# Side-chain changes in a minibinder against an HTH merR-type domain

The target is an HTH merR-type domain-containing protein from Pseudomonadota.

Target sequence: MFSIGELAKQVEIKITTIRYYEQIGLIKEPMRSLGNQRRYNEAHIKQLRFAKHARELGFTLEAISSLMEMEATAKNDCGKIDQIAKQHLQHVKDKIVLLIKLQTELERMVSGCDNKCYVIESLSDHHLCTTEHKLTVLEDSKAR

Starting binder, 64 residues: NERIRRIIEEYEEDRQELKEELIVLEAARAKNPDDDEINFMIQVTEEDIEEIEEEIERLEKEAQ

Computed backbone of the complex, before any changes:
């Protein structure tokens, strides 16, 4: 059994984030000690590590909740799990496509800059860029 | 009573960490005042600090 401070250090997640996850139901409520202190176990560690890894991969809290529900449902409905997993897989594929487009644009900027400041011209003049969603993916993240 | 003193020390450590994190959350709210997630995290953190302070007070009375 772990205190919230010990848990936070072990999983490298802030106490406020752990408490937030508990309040929104992302992780299960802890037990209480005789001193009324919250006591966490290995199941909480597993839930928090899963959430942390999913956040690092760019999933929203809503997507993480869906993935955790999928694990809980796995024992009851394999067809439902397959549908949820396919939706998340498609979302990841779409992000990969956008990241590949970003990689291509950055490679062009680096190649153009080896002689001149083409990067400044490209960023200043949107009409010279043919790729539509070029930098939005990297700047629009709540998971800071 | 040594056991009670250890429990109070744990609560004091948790409270201090929560207060430090609250400062960061309040700075984030100043930049994004309409962010419901930040506002909710602040509310939960303030309530947790209050709960800890109440528990420390109760335990200090028992130690006397």
């Amino acid at each position: 059994m772990f205190s919230i401070g010990e848990l936070a250090k072990q999983v490298e997640i802030k106490i406020t984030t752990i408490r937030y996850y508990e309040q929104i139901g992302l992780i299960k409520e802890p037990m209480r000690s005789l001193g009324n202190q919250r006591r966490y176990n290995e199941a909480h560690i597993k839930q928090l590590r899963f959430a942390k890894h999913a956040r690092e991969l760019g999933f929203t809290l809503e997507a993480i909740s869906s993935l955790m529900e999928m694990e809980a449902t796995a024992k009851n409905d394999c067809g439902k799990i397959d549908q949820i997993a396919k939706q998340h897989l498609q979302h990841v594929k779409d992000k990969i496509v956008l990241l590949i487009k970003l990689q291509t644009e950055l490679e062009r900027m680096v190649s153009g800059c080896d002689n001149k400041c083409y990067v400044i011209e490209s960023l200043s003049d949107h009409h010279l860029c043919t790729t539509e969603h070029k930098l939005t993916v990297l700047e629009d993240s709540k998971a800071r | 009573n040594e056991r009670i003193r250890r429990i109070i020390e744990e609560y004091e450590e948790d409270r201090q960490e929560l207060k430090e994190e609250l400062i960061v959350l309040e700075a984030a709210r100043a930049k994004n005042p309409d962010d419901d997630e930040i506002n909710f995290m602040i509310q939960v953190t303030e309530e947790d600090i209050e709960e800890i302070e109440e528990e420390i007070e109760r335990l200090e009375k028992e130690a006397q």

All structures and binding outcomes described here are computational predictions, and none has been measured.

## The first helix and the ends of the chain

The first mutant, R3W, replaces an arginine near the start of the binder's first helix. Arg3 has no steady contact with the target. The mutant ranks better and becomes the best design so far. Trp3 only grazes target Leu34. A large nonpolar ring may offer that leucine a little cover, but so faint a contact does not fully explain the gain.

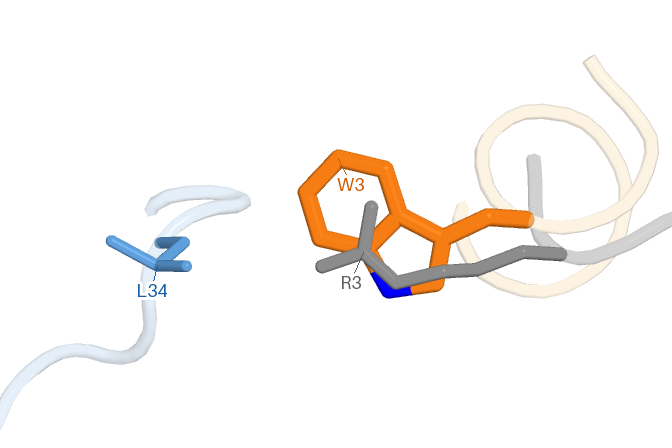
R3W beside target Leu34, with the old side chain in gray, the new one in orange and the target in blue. Dashes in these pictures mark polar contacts in a single prediction; some don't hold up in repeat predictions, and the text doesn't count them.

With Trp3 in place, L18V shortens a first-helix side chain that rests against target Ile15. Predicted affinity rises, and R3W/L18V is carried forward as the best design so far. Val18 still lies against Ile15, while elsewhere binder Glu55 loses its hydrogen bond to target Asn36. The smaller side chain may let the helices settle together more comfortably, although the contacts show no clear cause.

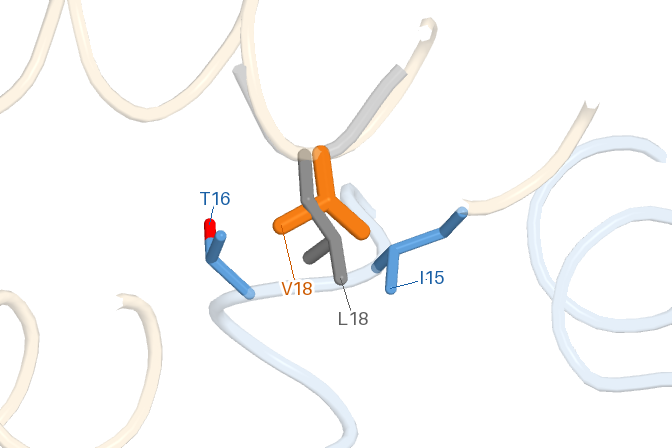
L18V with target Ile15 and Thr16.

A63L enlarges a residue at the far end of the binder's second helix, where Ala63 makes no lasting contact with the target. The mutant ranks about the same, so alanine stays. Leu63 does not engage the target either, and its added nonpolar surface presumably has nothing there to cover.

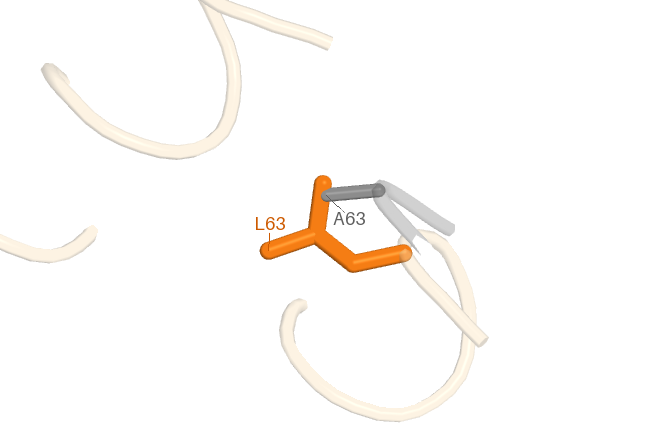
A63L, with no target residue near enough to be drawn.

## The face opposite target Lys14 to Tyr20

D48N turns an acid in the second helix into its neutral amide. Binder Asp48 lies against target Arg19 and forms a salt bridge with it. The change is predicted to destabilize the complex severely and is dropped. The mutant cannot be placed on the target with confidence. Because asparagine nearly matches aspartate in size and shape, the negative charge is probably what matters here.

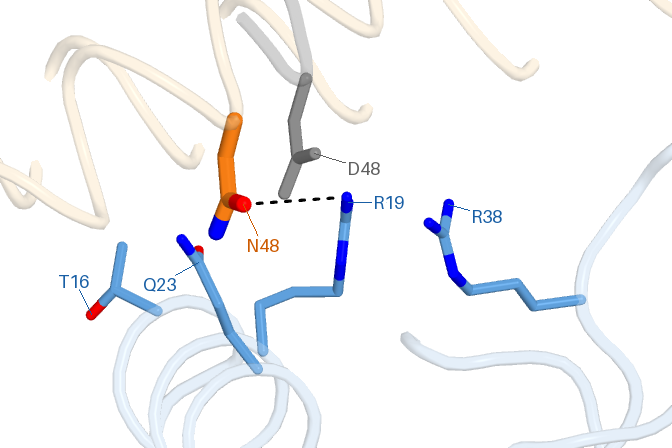
D48N with target Thr16, Arg19, Gln23 and Arg38.

E21M puts a flexible, nonpolar side chain in the first helix. Binder Glu21 fits against target Lys14, Ile15 and Thr16, hydrogen bonding to the backbone of Ile15 and Thr16 and to the Thr16 side chain. Predicted affinity falls sharply, and no reliable binding arrangement emerges. Ile15 and Thr16 begin a target helix, a place where backbone NH groups typically need an outside partner. A carboxylate serves well in that role, which methionine probably cannot fill.

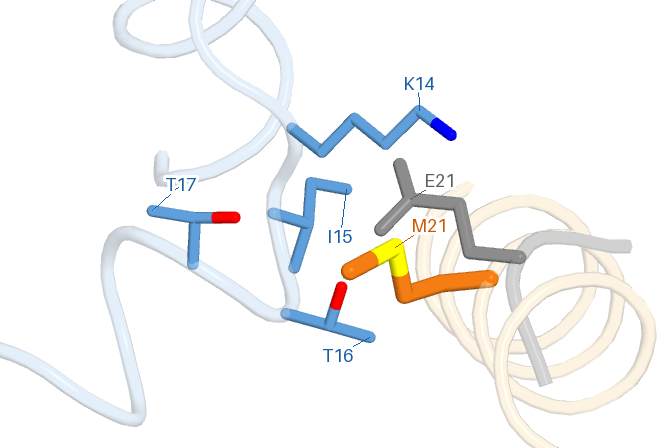
E21M laid onto the earlier design's pose, with target Lys14, Ile15, Thr16 and Thr17.

M41L exchanges one nonpolar residue for another in the second helix, where Met41 rests on target Thr17 and Tyr20. The mutant ranks far lower than the best design so far. Its position on the target is uncertain, leaving no new contacts to interpret. One plausible explanation is shape: unbranched methionine can bend along a tyrosine ring in ways that the shorter, forked leucine cannot.

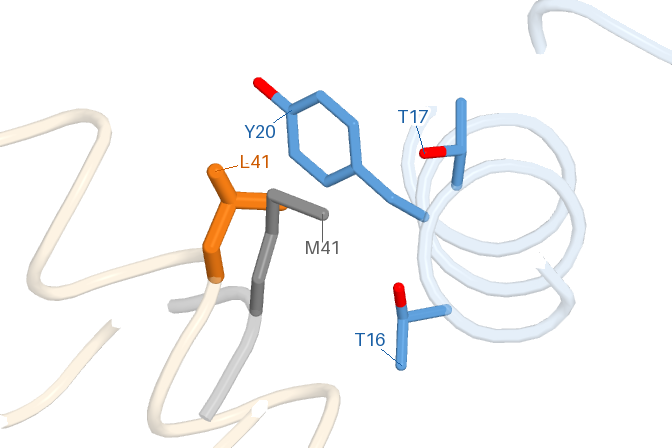
M41L with target Thr16, Thr17 and Tyr20.

## Polar contacts at target Gly35 to Arg39 and at Thr16

E10R reverses a charge in the first helix. Binder Glu10 hydrogen bonds to target Gln37 and forms a salt bridge with target Arg39. The change is predicted to be very harmful, and the model gives no dependable pose. A likely reason is that attraction to Arg39 gives way to repulsion between positive side chains.

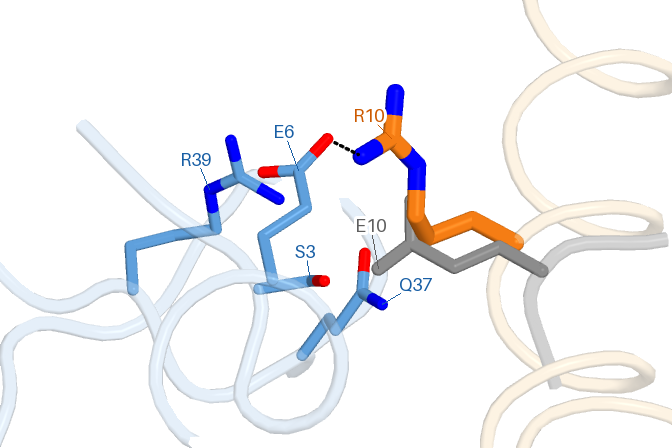
E10R with target Ser3, Glu6, Gln37 and Arg39.

E55R makes the same reversal in the second helix. In the best design so far, Glu55 only brushes target Gly35 and Asn36. The mutant ranks far worse. Arg55 brushes the same residues, but binder Tyr11 loses its hydrogen bond to the backbone of target Gln37. The effect may therefore be indirect, with Glu55 helping to position the binder or contributing negative charge near an arginine-rich stretch of the target.

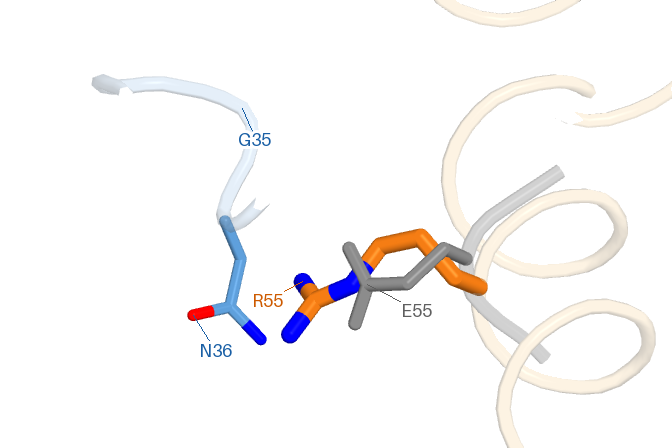
E55R with target Gly35 and Asn36.

E21Q substitutes an amide for the binder glutamate that lies against target Lys14 to Thr16 and hydrogen bonds to Ile15 and Thr16. Predicted affinity falls, though less than with methionine. Gln21 keeps the hydrogen bonds but no longer packs against Ile15. Elsewhere, binder Ile7 loses contact with target Gly35, and binder Glu55 regains its bond to target Asn36. The comparison suggests that hydrogen bonding supplies only part of glutamate's value, and that its charge also suits the positive end of the target helix and nearby Lys14.

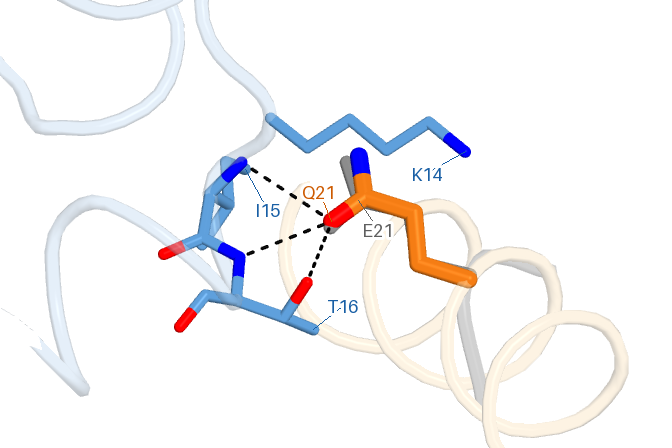
E21Q with target Lys14, Ile15 and Thr16.

Y11D replaces an aromatic residue of the first helix with a short acid. Tyr11 leans on target Gln37 and hydrogen bonds to the backbone of Gly35, Asn36 and Gln37. The change is predicted to destabilize the complex greatly, and the binder has no well-defined placement. Aspartate lacks the ring, the reach and the hydroxyl donor of tyrosine, and any of these losses could be responsible. Extra negative charge apparently does not compensate.

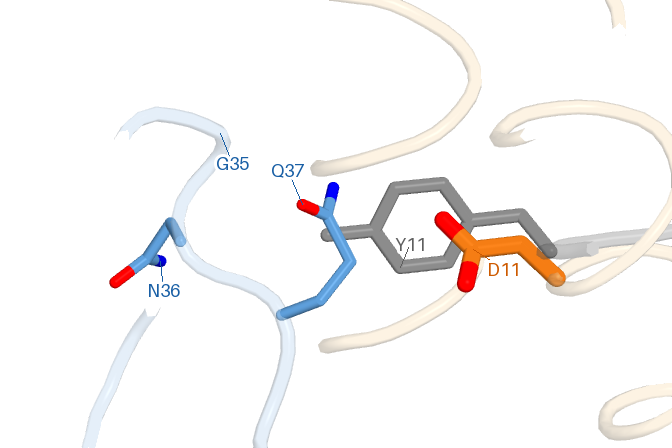
Y11D with target Gly35, Asn36 and Gln37.

## Around target Ile15, Thr16, Arg32 and Arg38

V18I adds a carbon to the binder valine that sits against target Ile15. The change is predicted to be harmless but brings no gain, so Val18 stays. Ile18 keeps the same contact. Valine and isoleucine both branch at the beta carbon, whereas the original leucine branches farther out, so branching may matter more here than size.

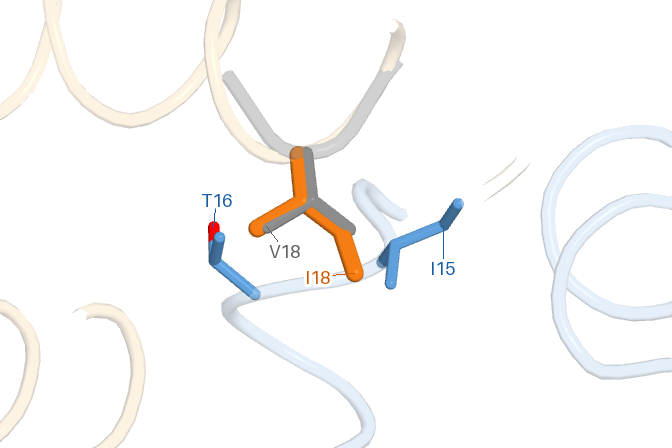
V18I with target Ile15 and Thr16.

L25N introduces a polar amide late in the first helix, where Leu25 packs against target Thr16. The mutant ranks lower. Asn25 trades that packing for a hydrogen bond to Thr16, and binder Met41 gains a contact with the same threonine. A new hydrogen bond need not be a net benefit: both partners must give up water to form it, and here it probably fails to repay the loss of leucine's nonpolar contact. Asparagine is also a poorer helix former.

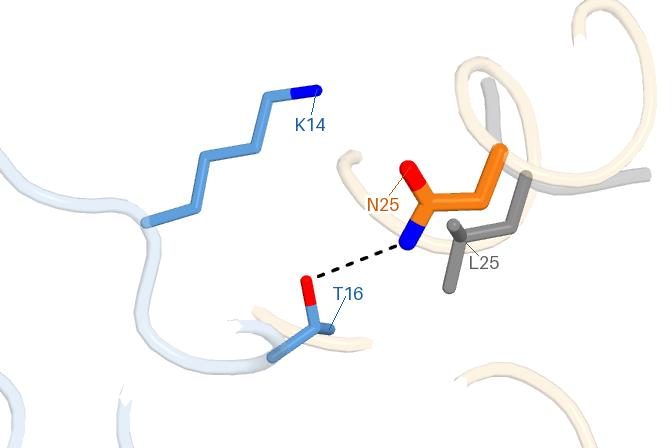
L25N with target Lys14 and Thr16.

E51I places a branched hydrocarbon in the second helix, where Glu51 forms salt bridges with target Arg32 and Arg38. Predicted affinity falls. Ile51 makes no consistent contact with the target, so the likely cause is the loss of charge pairing with no packing to replace it.

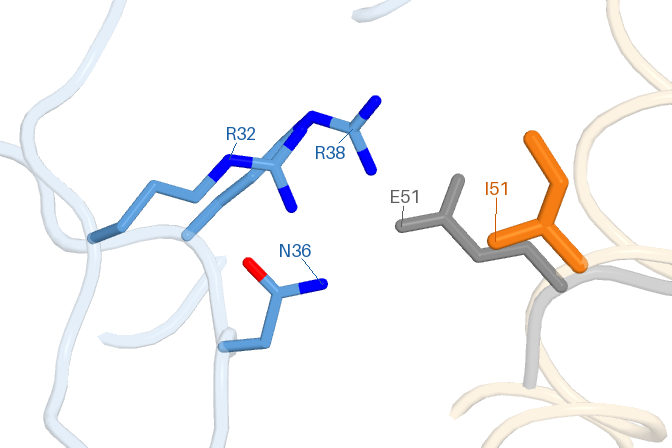
E51I with target Arg32, Asn36 and Arg38.

E17D shortens a first-helix acid that touches target Ile15. Predicted affinity is essentially unchanged, and Glu17 is retained. Asp17 still reaches Ile15, which suggests that this contact does not need the full length of glutamate.

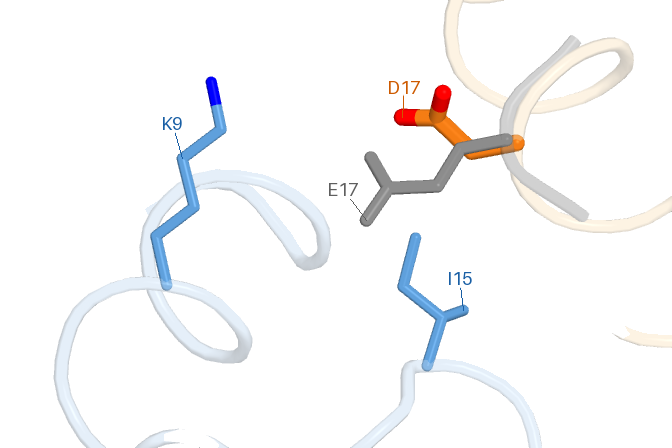
E17D with target Lys9 and Ile15.

## Glutamates facing target Gly35 to Arg39 and Ile15

E55L puts a nonpolar residue in place of the binder glutamate that skims target Gly35 and Asn36. The mutant ranks far below the best design so far and has no trustworthy pose. Since neutral leucine and positive arginine both fare badly, the acid itself seems valuable, perhaps through longer-range attraction to the target's arginines. Its slight direct contacts do not account for so large an effect.

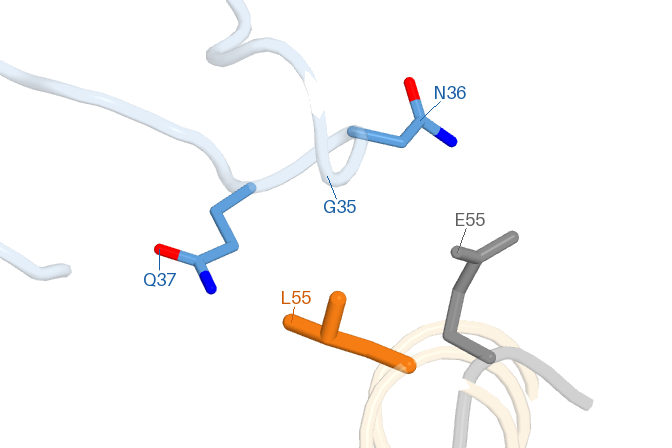
E55L with target Gly35, Asn36 and Gln37.

E17Q keeps the length of binder Glu17, which lies against target Ile15, and removes its charge. The mutant ranks about level with the best design so far and is not adopted. Gln17 maintains the contact. Together with E17D, this points to a simple packing role that requires neither a charge nor an exact length.

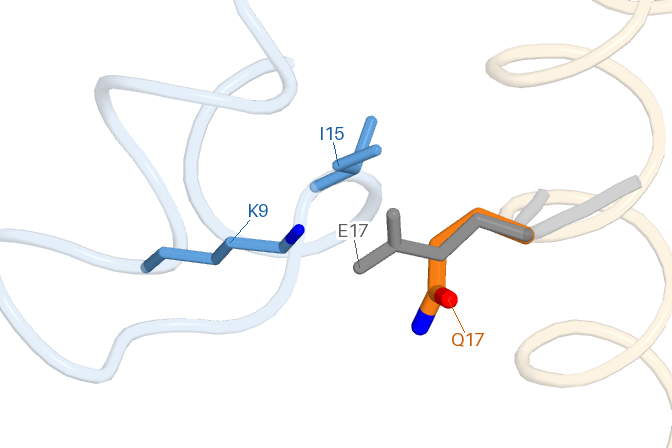
E17Q with target Lys9 and Ile15.

E10A trims binder Glu10, the partner of target Gln37 and Arg39, to a methyl group. Predicted affinity falls steeply, and the binding geometry becomes uncertain. Alanine adds neither bulk nor positive charge, so repulsion is not needed to explain the earlier E10R result. Loss of glutamate's salt bridge and hydrogen bond could account for both mutants.

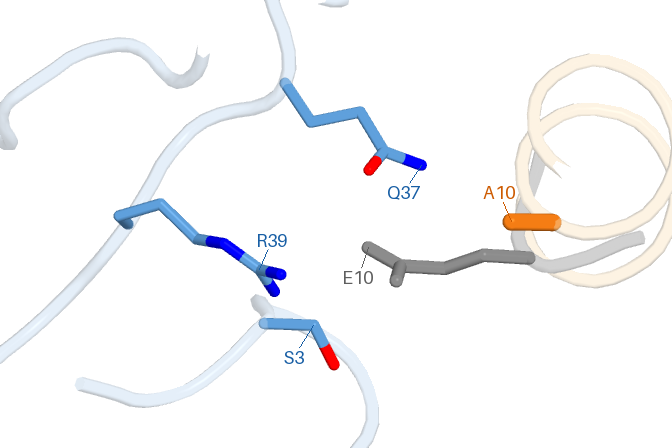
E10A with target Ser3, Gln37 and Arg39.

E21W brings a large aromatic ring to the site where binder Glu21 touches target Lys14 and hydrogen bonds to Ile15 and Thr16. The change is predicted to be strongly harmful, and no convincing pose is found. Like methionine, tryptophan cannot reproduce glutamate's hydrogen bonding, and its bulk may add crowding. The series is consistent with a site that prefers a charged acceptor, partly tolerates an amide and disfavors nonpolar groups.

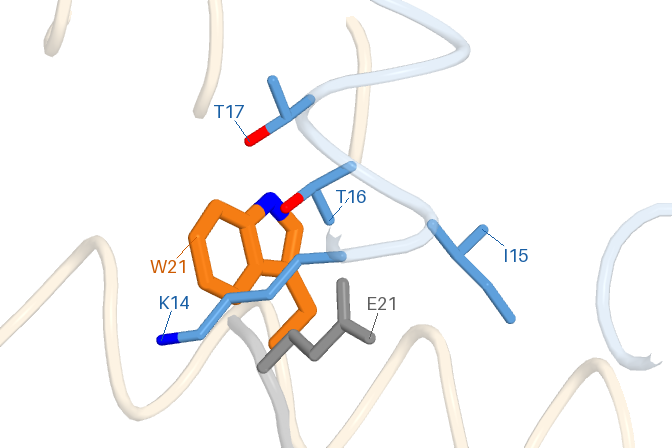
E21W laid onto the earlier design's pose, with target Lys14, Ile15, Thr16 and Thr17.

## The whole interface

The best design overall is R3W/L18V. It ranks far better than the starting binder, and its interface is predicted with confidence.

Final sequence: NEWIRRIIEEYEEDRQEVKEELIVLEAARAKNPDDDEINFMIQVTEEDIEEIEEEIERLEKEAQ

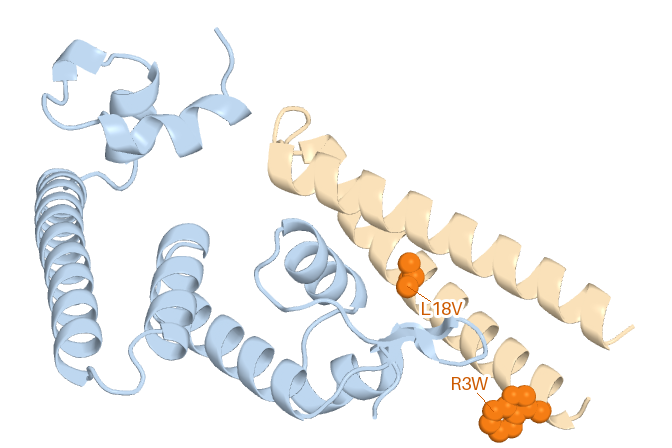
The final complex, with the target in pale blue, the binder in pale orange and the changed side chains, Trp3 and Val18, as orange spheres.

Against this target, the predictions favor a binder with well-placed acids: Glu10 for target Gln37 and Arg39, Asp48 for target Arg19, Glu51 for target Arg32 and Arg38, and Glu21 for the start of the target helix at Ile15 and Thr16. They also favor binder Glu55 despite its faint contacts, and Tyr11, whose ring and hydroxyl engage the target from Gly35 to Gln37.

At the binder's nonpolar positions, the predictions favor valine or isoleucine at 18 against target Ile15, leucine at 25 against Thr16, and flexible methionine at 41 against Thr17 and Tyr20. Tryptophan is preferred to arginine at position 3, for uncertain reasons. Position 17 accepts aspartate or glutamine, and position 63 accepts leucine. Binder Ile7, Glu37, Phe40, Val44 and Thr45 also contact the target, but their preferences are untested.

The changes to avoid, by these predictions, are removing the negative charge at binder positions 10, 21, 48, 51 or 55, putting short polar residues in place of Tyr11 or Leu25, and exchanging Met41 for leucine. Even a substitution that looks conservative can lower predicted affinity where a particular charge or shape seems to be needed.